Researcher: The target is the protein component of bacterial ribonuclease P, the enzyme that trims the 5′ leader from precursor tRNA. The binder is a nanobody, modelled against a site made of strands, a helix and loops, including the C-terminal tail.

Target sequence: MSQRNTFPKKLRLHNTRAIREVFEHGVYQSLGPIGVKYKMAEAKSSRFSISVKKKVGNAPCRNQIKRFIREAVRQERMYLNHAFDICFFVTNPPKYKLESAKVRHQVRRLFNDLNLEPIK

Starting nanobody: QVQLVESGGGLVQAGGSLRLSCAASGYISSIPAMGWFRQAPGKEREGVAAMLWALPIALYADSVKGRFTISRDKGKNTVYLQMDSLKPEDTATYYCAARRFGSPGGTYGQWGQGTQVTVSS

In silico complex, binder last:
């Protein structure tokens, strides 16, 4: 394989308890039709989960949305200087066509806002 | 536009304490982080402490670790700097700063007017 995996296992938040902690105790942020909840990670590195509800669309539609979010996370996670557990979710059909570049821009904005650089 | 107004500066004896406040107003719905900076005469401005707005994650300059504490009250849109065990070298103008939403690399784009802290020996 000459290219990076779209979403390596080390980036995945699969632990049901950890996901529940994020949804129960995490901070909410809206990225348009994409909801986000996040908290400080329990692990040493950031982990991500992505959920798209069946009512959002058919399987190809839901998989495309998941792919846009995964690619955005892969490309923008360099802005996270601290470890977070982050859950992305889409529960309702978007009112406009989602585009990969706009999803990436919104994810970049979120990750940059969570960045706290060493004080110079 | 965000306005930042510092208060709480003054004259204090070495070993004493001061608490600085920075009230944010205006377009504040998306301030991701706030910080305190200081500048003594003849020196470059330096960072003192910073914290994220949404989560209690803070960083400190080595020279103030253990003596200064940054905190915030989200309900009052205010960030604080508790300064304990003050030393003459802490004498400076202290500035509150806020990151603008979407700013690269931790850049602070909004600044207060500054408040003077003078520590006498």
């Amino acid at each position: 394989m000459s290219q990076r995996n779209t979403f390596p296992k080390k980036l995945r938040l699969h632990n049901t308890r950890a996901i529940r902690e994020v949804f129960e105790h995490g901070v909410y942020q809206s990225l348009g039709p994409i909801g986000v909840k996040y908290k400080m990670a329990e692990a040493k590195s950031s982990r991500f989960s992505i959920s798209v509800k069946k009512k959002v669309g058919n399987a190809p539609c839901r998989n495309q949305i998941k792919r846009f979010i995964r690619e955005a996370v892969r490309q923008e996670r360099m802005y996270l200087n601290h470890a977070f557990d982050i859950c992305f979710f889409v529960t309702n059909p978007p009112k406009y066509k989602l585009e990969s570049a706009k999803v990436r821009h919104q994810v970049r904005r979120l990750f940059n806002d969570l960045n706290l650089e060493p004080i110079k | 536009q965000v306005q930042l107004v510092e208060s709480g500066g003054g004259l204090v004896q070495a070993g004493g304490s001061l608490r600085l406040s920075c009230a944010a107003s205006g377009y504040i719905s998306s301030i991701p982080a706030m910080g305190w900076f200081r500048q003594a005469p003849g020196k470059e401005r330096e960072g003192v402490a910073a914290m994220l707005w949404a989560l209690p994650i803070a960083l400190y300059a080595d020279s103030v670790k253990g003596r200064f504490t940054i905190s915030r009250d989200k309900g009052k849109n205010t960030v604080y700097l508790q300064m304990d065990s003050l030393k003459p070298e802490d004498t400076a103008t202290y500035y509150c700063a806020a990151r603008r939403f979407g700013s690269p690399g931790g850049t602070y784009g909004q600044w207060g007017q500054g408040t003077q802290v003078t520590v006498s020996s």

How do they meet?

Modeller: With each chain numbered sequentially, the binder's CDR2 residues L52, A54, L55, I57 and L59 cover a largely nonpolar patch: target V27, Y38, M40, H82, F84, L114, L116 and I119. Binder P32 in CDR1 and R99, F101 and S103 in CDR3 meet the target's helix end, around D113. All structures and binding effects here are computed, and would need experiments to confirm them.

Researcher: The first step is L52Y/L59I. Binder L52 rests on target F84, L114 and L116, and L59 on L116 and I119. Does this variant bind more poorly than the start?

Modeller: Yes, it is predicted to, so the start remains the parent sequence. No reliable pose emerges. Tyrosine may be too large or polar for its spot, but either edit could be responsible.

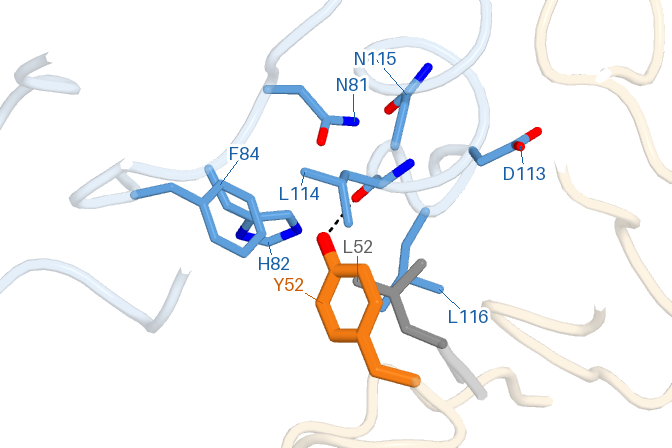
L52Y near target F84, L114 and L116, with the old side chain gray, the new one orange and target residues blue. These views use one predicted model apiece and draw its polar contacts as dashes; the text counts only contacts that most of the models share.

Researcher: Binder I57 lies against target M40, H82 and F84, and L59 against the tail. Should I57T/L59F be avoided?

Modeller: Yes, predicted binding drops, and the parent sequence stays. The variant's placement is uncertain; threonine may cover the patch less well, or phenylalanine may crowd the tail.

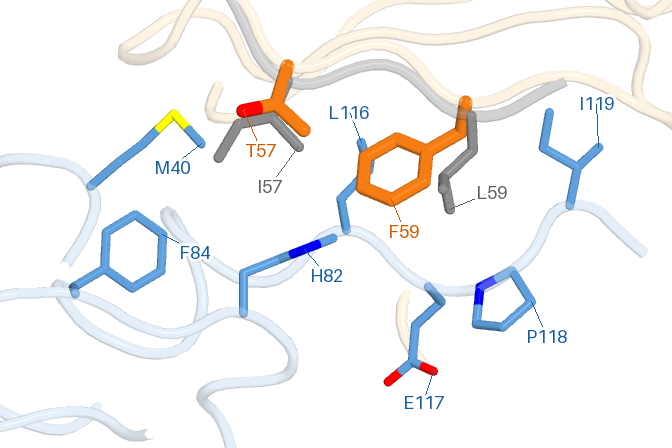
I57T/L59F laid onto the parent's pose, beside target M40, F84, L116 and I119.

Researcher: Binder A58, in CDR2, only grazes target L116. Would A58T be worth keeping?

Modeller: Yes, modelled binding improves, and it enters the parent sequence. T58 brushes target H82 and L116, while binder F101 loses target R109. These contacts do not explain the gain.

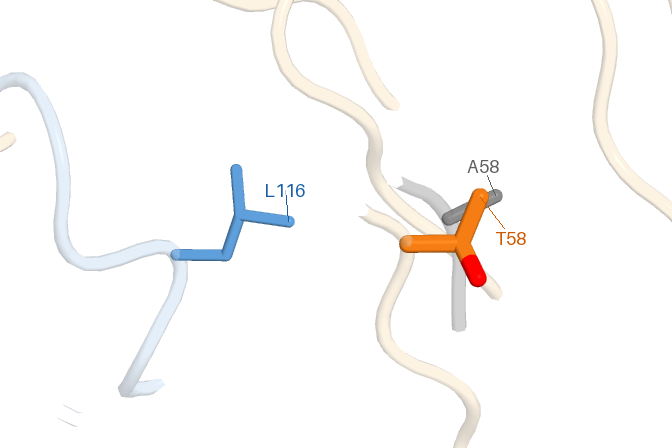
A58T beside target L116.

Researcher: Binder I57 still meets target M40, H82 and F84, while L59 now meets L116, E117 and I119. Does I57L/L59I damage the interface?

Modeller: No, it is predicted to help, and both edits carry forward. L57 trades target F84 for L116, and I59 trades I119 for P118. Binder L52 picks up target F84, L55 reaches K39, and the S103 backbone hydrogen-bonds to N112. Different branching at the same size may let the loop settle better.

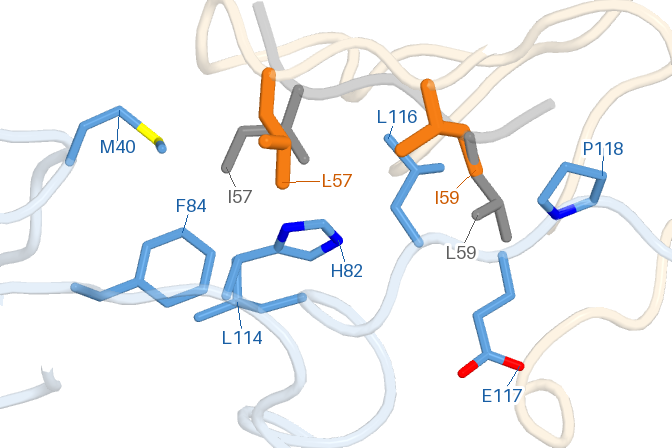
I57L/L59I among target M40, H82, L116, E117 and P118.

Researcher: Binder L55 touches target V27, Y38, K39, M40 and F84. Is L55S a poorer binder than the parent sequence?

Modeller: Yes, far poorer in the prediction, so leucine stays. The variant cannot be placed with confidence. Small, polar serine probably leaves bare the hydrophobic strand surface that leucine covers.

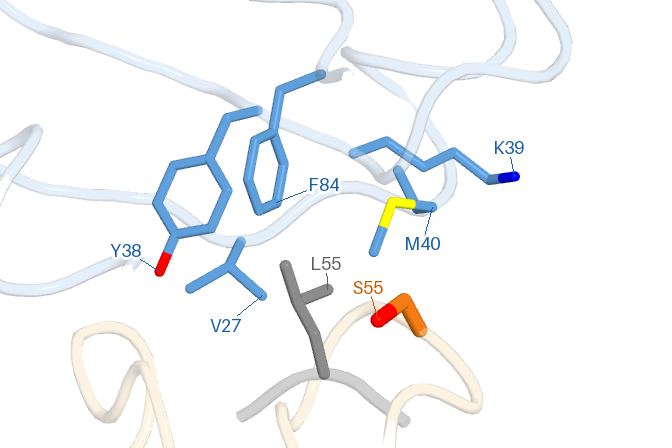
L55S beside target V27, Y38, K39, M40 and F84.

Researcher: Binder A54 sits on target V27, and T58 skims L116. Should we steer clear of A54N/T58W?

Modeller: No, it boosts computed binding, and both edits are kept. N54 still sits on V27, W58 only skims L116, and binder P56 gains contact with target M40. The benefit may come from loop shape, though neither edit can be credited alone.

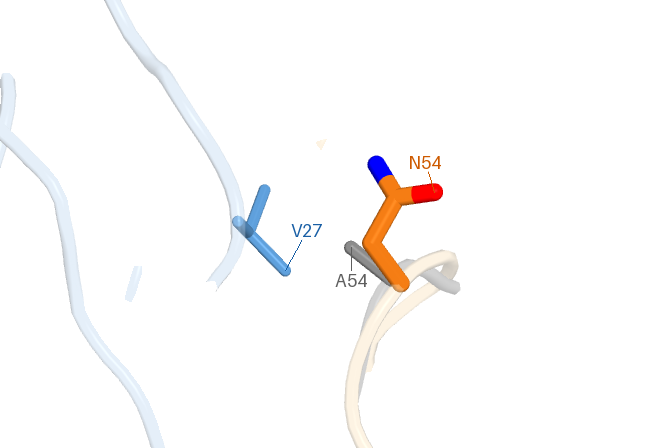
A54N beside target V27.

Researcher: Binder L52 nestles against target F84, L114 and L116. If L52R were adopted, would it earn its place?

Modeller: No, predicted binding declines sharply, so it is dropped. Arginine hydrogen-bonds to the backbone of target D113 and L114 and still touches L114 and L116, but loses F84. The new bonds probably cannot repay putting a charge in nonpolar surroundings.

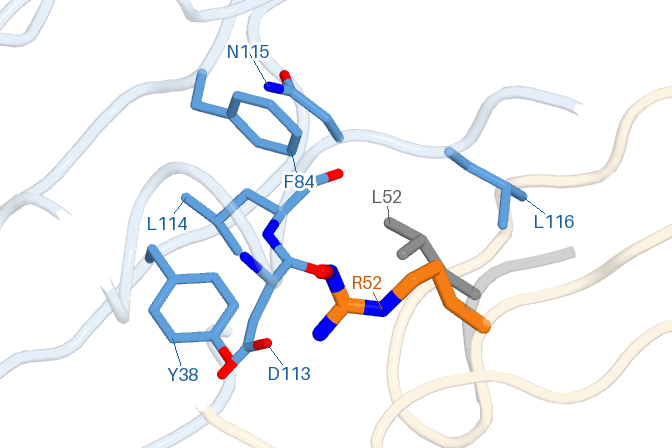
L52R among target F84, D113, L114 and L116.

Researcher: Binder I59 lies along target L116, E117 and I119, while P104 in CDR3 has no lasting contact. Does I59Y/P104H harm the interface?

Modeller: Yes, binding is expected to suffer, and neither edit is kept. Y59 loses target I119, and H104 finds no steady partner. A ring may fit the tail less well, though removing proline could also loosen CDR3.

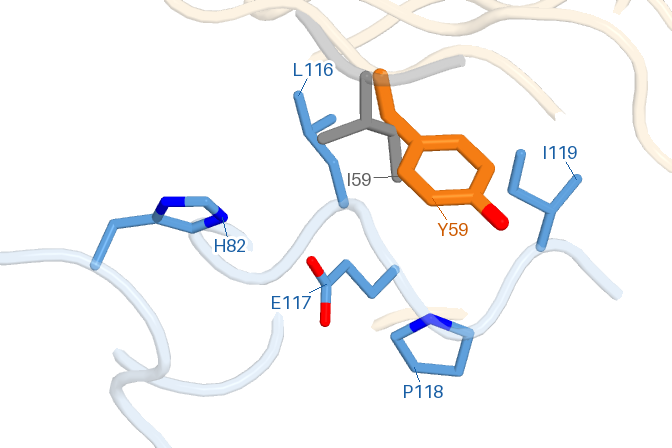
I59Y beside target L116, E117 and I119.

Researcher: Binder P32 and F101 both lean on target D113. Does P32A/F101G bind more weakly than the parent sequence?

Modeller: No, it is predicted to bind more strongly and becomes the parent sequence. A32 makes no lasting contact, and G101 only brushes target R109 and D113. Less packing does not itself explain a gain; perhaps removing bulk lets the CDR3 backbone approach the helix.

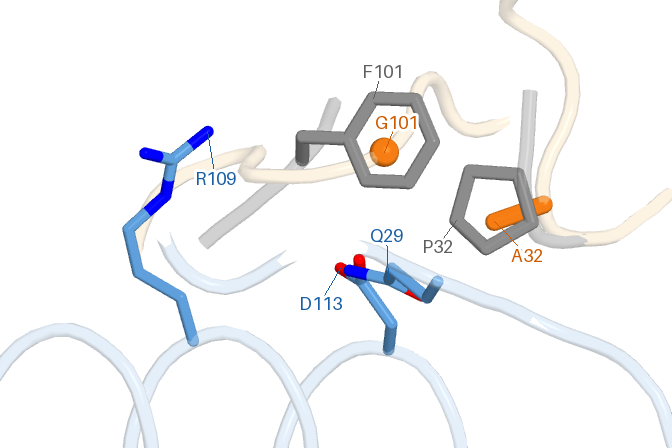
P32A/F101G near target R109 and D113.

Researcher: Binder P56 rests on target M40, and R100 lightly touches D113. Is P56I/R100Y one to avoid?

Modeller: Yes, modelled binding drops steeply, so it is set aside. I56 barely reaches M40, and Y100 has no steady contact. Binder L52 also loses target F84, and framework residue F37 loses target K120. Proline may hold CDR2 in shape, and arginine's charge may suit the acidic D113.

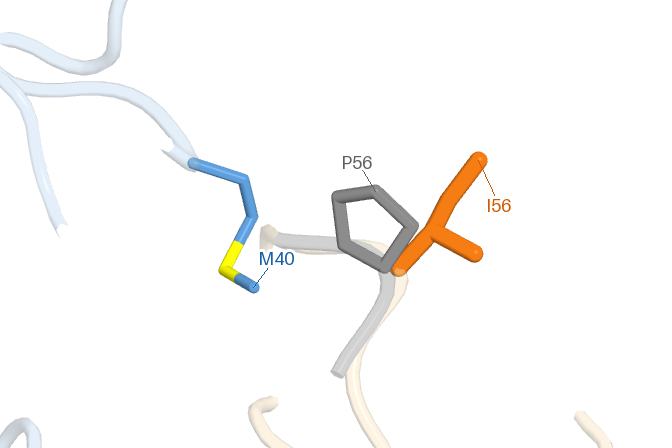
P56I beside target M40.

Researcher: Binder A33 in CDR1 grazes target L116, and R99 hydrogen-bonds to the backbone of D113 and N115. Would A33Y/R99Q be worth adopting?

Modeller: No, predicted binding falls greatly, with no dependable pose. Glutamine lacks arginine's reach and charge, which suit the exposed carbonyls at a helix end, and tyrosine may not fit. The two effects cannot be separated.

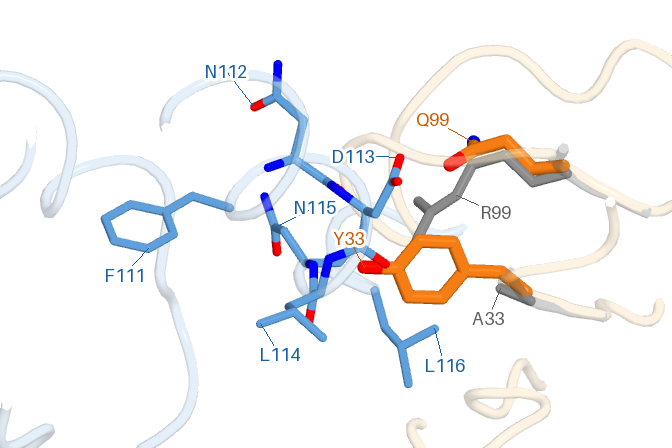
A33Y/R99Q laid onto the parent's pose, near target D113, N115 and L116.

Researcher: Binder A33 and W58 each make only glancing contact with target L116. Does A33W/W58Y hurt the interface?

Modeller: Yes, binding is expected to suffer badly, and the parent sequence stands. Again the pose is unresolved. Both variants with a large ring at binder position 33 fare poorly, suggesting little room there, although each carries another edit.

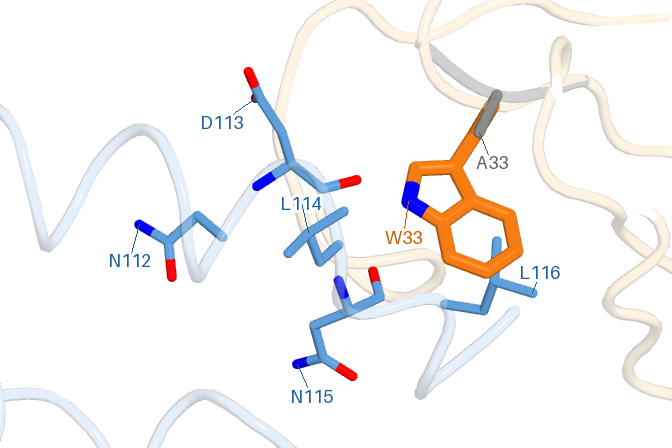
A33W laid onto the parent's pose, near target D113, L114 and L116.

Researcher: In CDR2, binder A50 touches target I119, and L57 touches M40, H82, F84 and L116. Does A50I/L57W bind less well?

Modeller: Yes, by prediction, so it is not kept. I50 retains I119, and W57 adds target N81 and N115. Binder R99 gains a hydrogen bond to the target's N112 backbone, but binder F37 loses I119 and K120, and I59 loses E117. The added bulk may displace the target's tail.

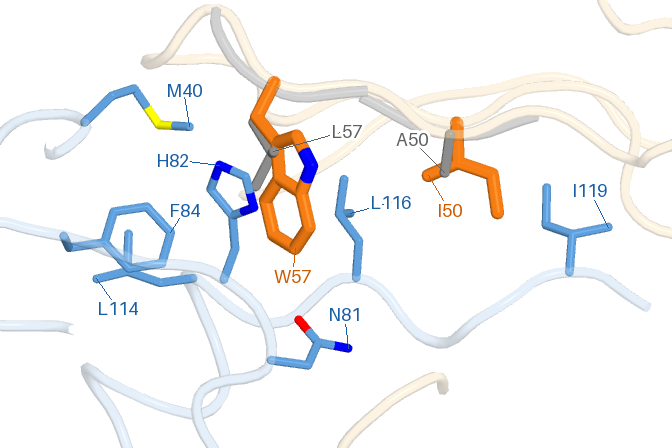
A50I/L57W among target M40, N81, H82, F84, L116 and I119.

Researcher: Binder L55 covers target V27, Y38, M40 and F84, next to L57 on M40, H82, F84 and L116. Should L55F/L57F be avoided?

Modeller: Yes, computed binding drops a long way, so both leucines stay. F55 swaps target Y38 for K39, while F57 keeps the same partners. Binder A50 and I59 gain tail contacts, but L52, N54 and P56 lose target F84, V27 and M40 respectively. The rigid rings may lift the loop from the strands.

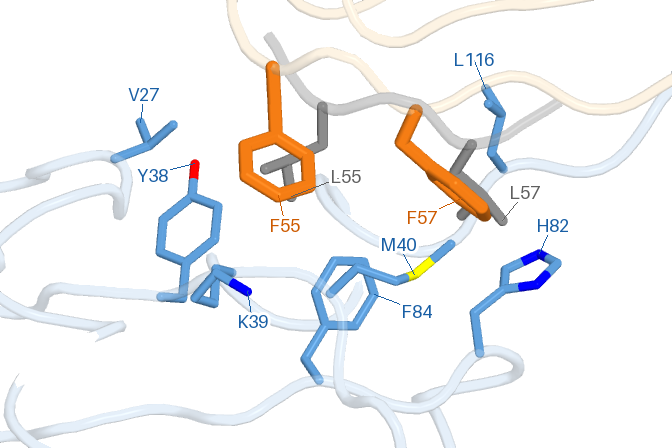
L55F/L57F against target V27, Y38, M40, H82 and F84.

Researcher: Binder L52 and L57 share target F84 and L116, with L52 also on L114 and L57 on M40 and H82. Would L52H/L57F be worth keeping?

Modeller: No, predicted binding declines heavily. H52 hydrogen-bonds to the target's D113 backbone and keeps L114, but loses F84 and L116. F57 holds its partners, while binder F37 loses target K120 and I59 loses E117. As with arginine, a polar bond seems a poor trade for leucine's packing, though F57 may share the blame.

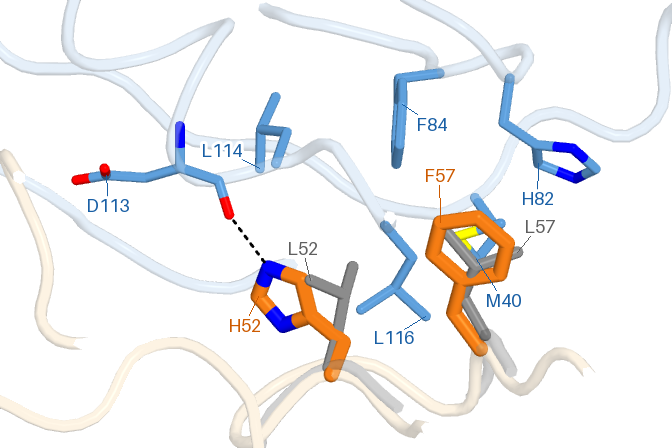
L52H/L57F among target M40, F84, D113, L114 and L116.

Researcher: Binder N54 touches target V27, and the backbone of G102 in CDR3 hydrogen-bonds to target D113. Does N54S/G102F damage the interface?

Modeller: Yes, modelled binding suffers severely, and neither edit is kept. Both contacts survive, and F102 adds packing and a backbone hydrogen bond with target R109. Binder I59 gains target P118, but F37 loses I119 and K120. Replacing glycine may shift the binder along the tail, though serine's part is unknown.

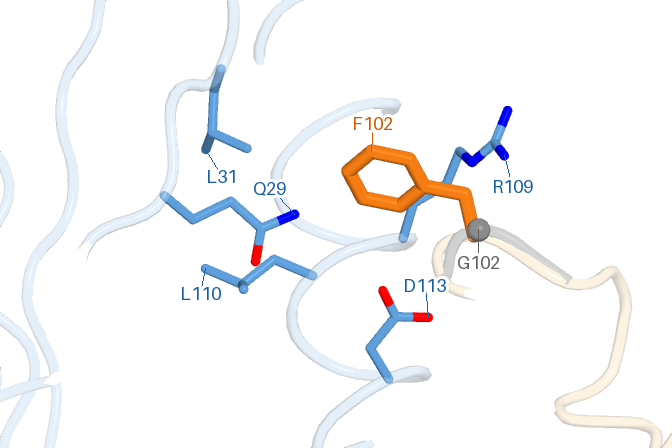
G102F near target R109, L110 and D113.

Researcher: Which design is best overall?

Modeller: The one carrying P32A/A54N/I57L/A58W/L59I/F101G. It is predicted to bind far better than the start, with a confidently modelled interface.

Final nanobody: QVQLVESGGGLVQAGGSLRLSCAASGYISSIAAMGWFRQAPGKEREGVAAMLWNLPLWIYADSVKGRFTISRDKGKNTVYLQMDSLKPEDTATYYCAARRGGSPGGTYGQWGQGTQVTVSS

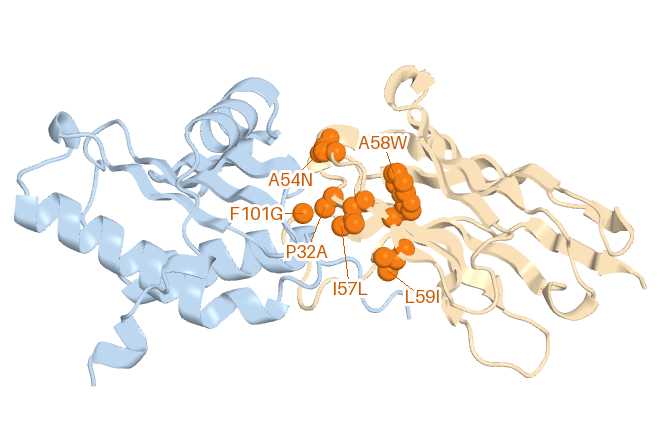
The whole final complex, with the target pale blue, the binder pale orange and side chains that differ from the start as orange spheres.

Researcher: What does this target want from a binder?

Modeller: The predictions favor medium-sized aliphatic side chains in CDR2: leucines at 52, 55 and 57 around target F84, and isoleucine at 59 along the tail. Binder N54 and P56 rest on target V27 and M40, while F37 and A50 hold target I119. At the helix end they favor binder R99 bonding to the target backbone, G102 bonding to target D113, and small residues at 32 and 101. Position 58, at the edge of the interface, accepts tryptophan.

They disfavor arginine at 52 and serine at 55 most clearly, since each appears alone. Paired edits also argue against aromatic rings at 33, 52, 55, 57, 59 and 102, and against replacing P56, R99 or R100. Extra contacts do not appear to pay when packing on the target's hydrophobic patch or tail is lost.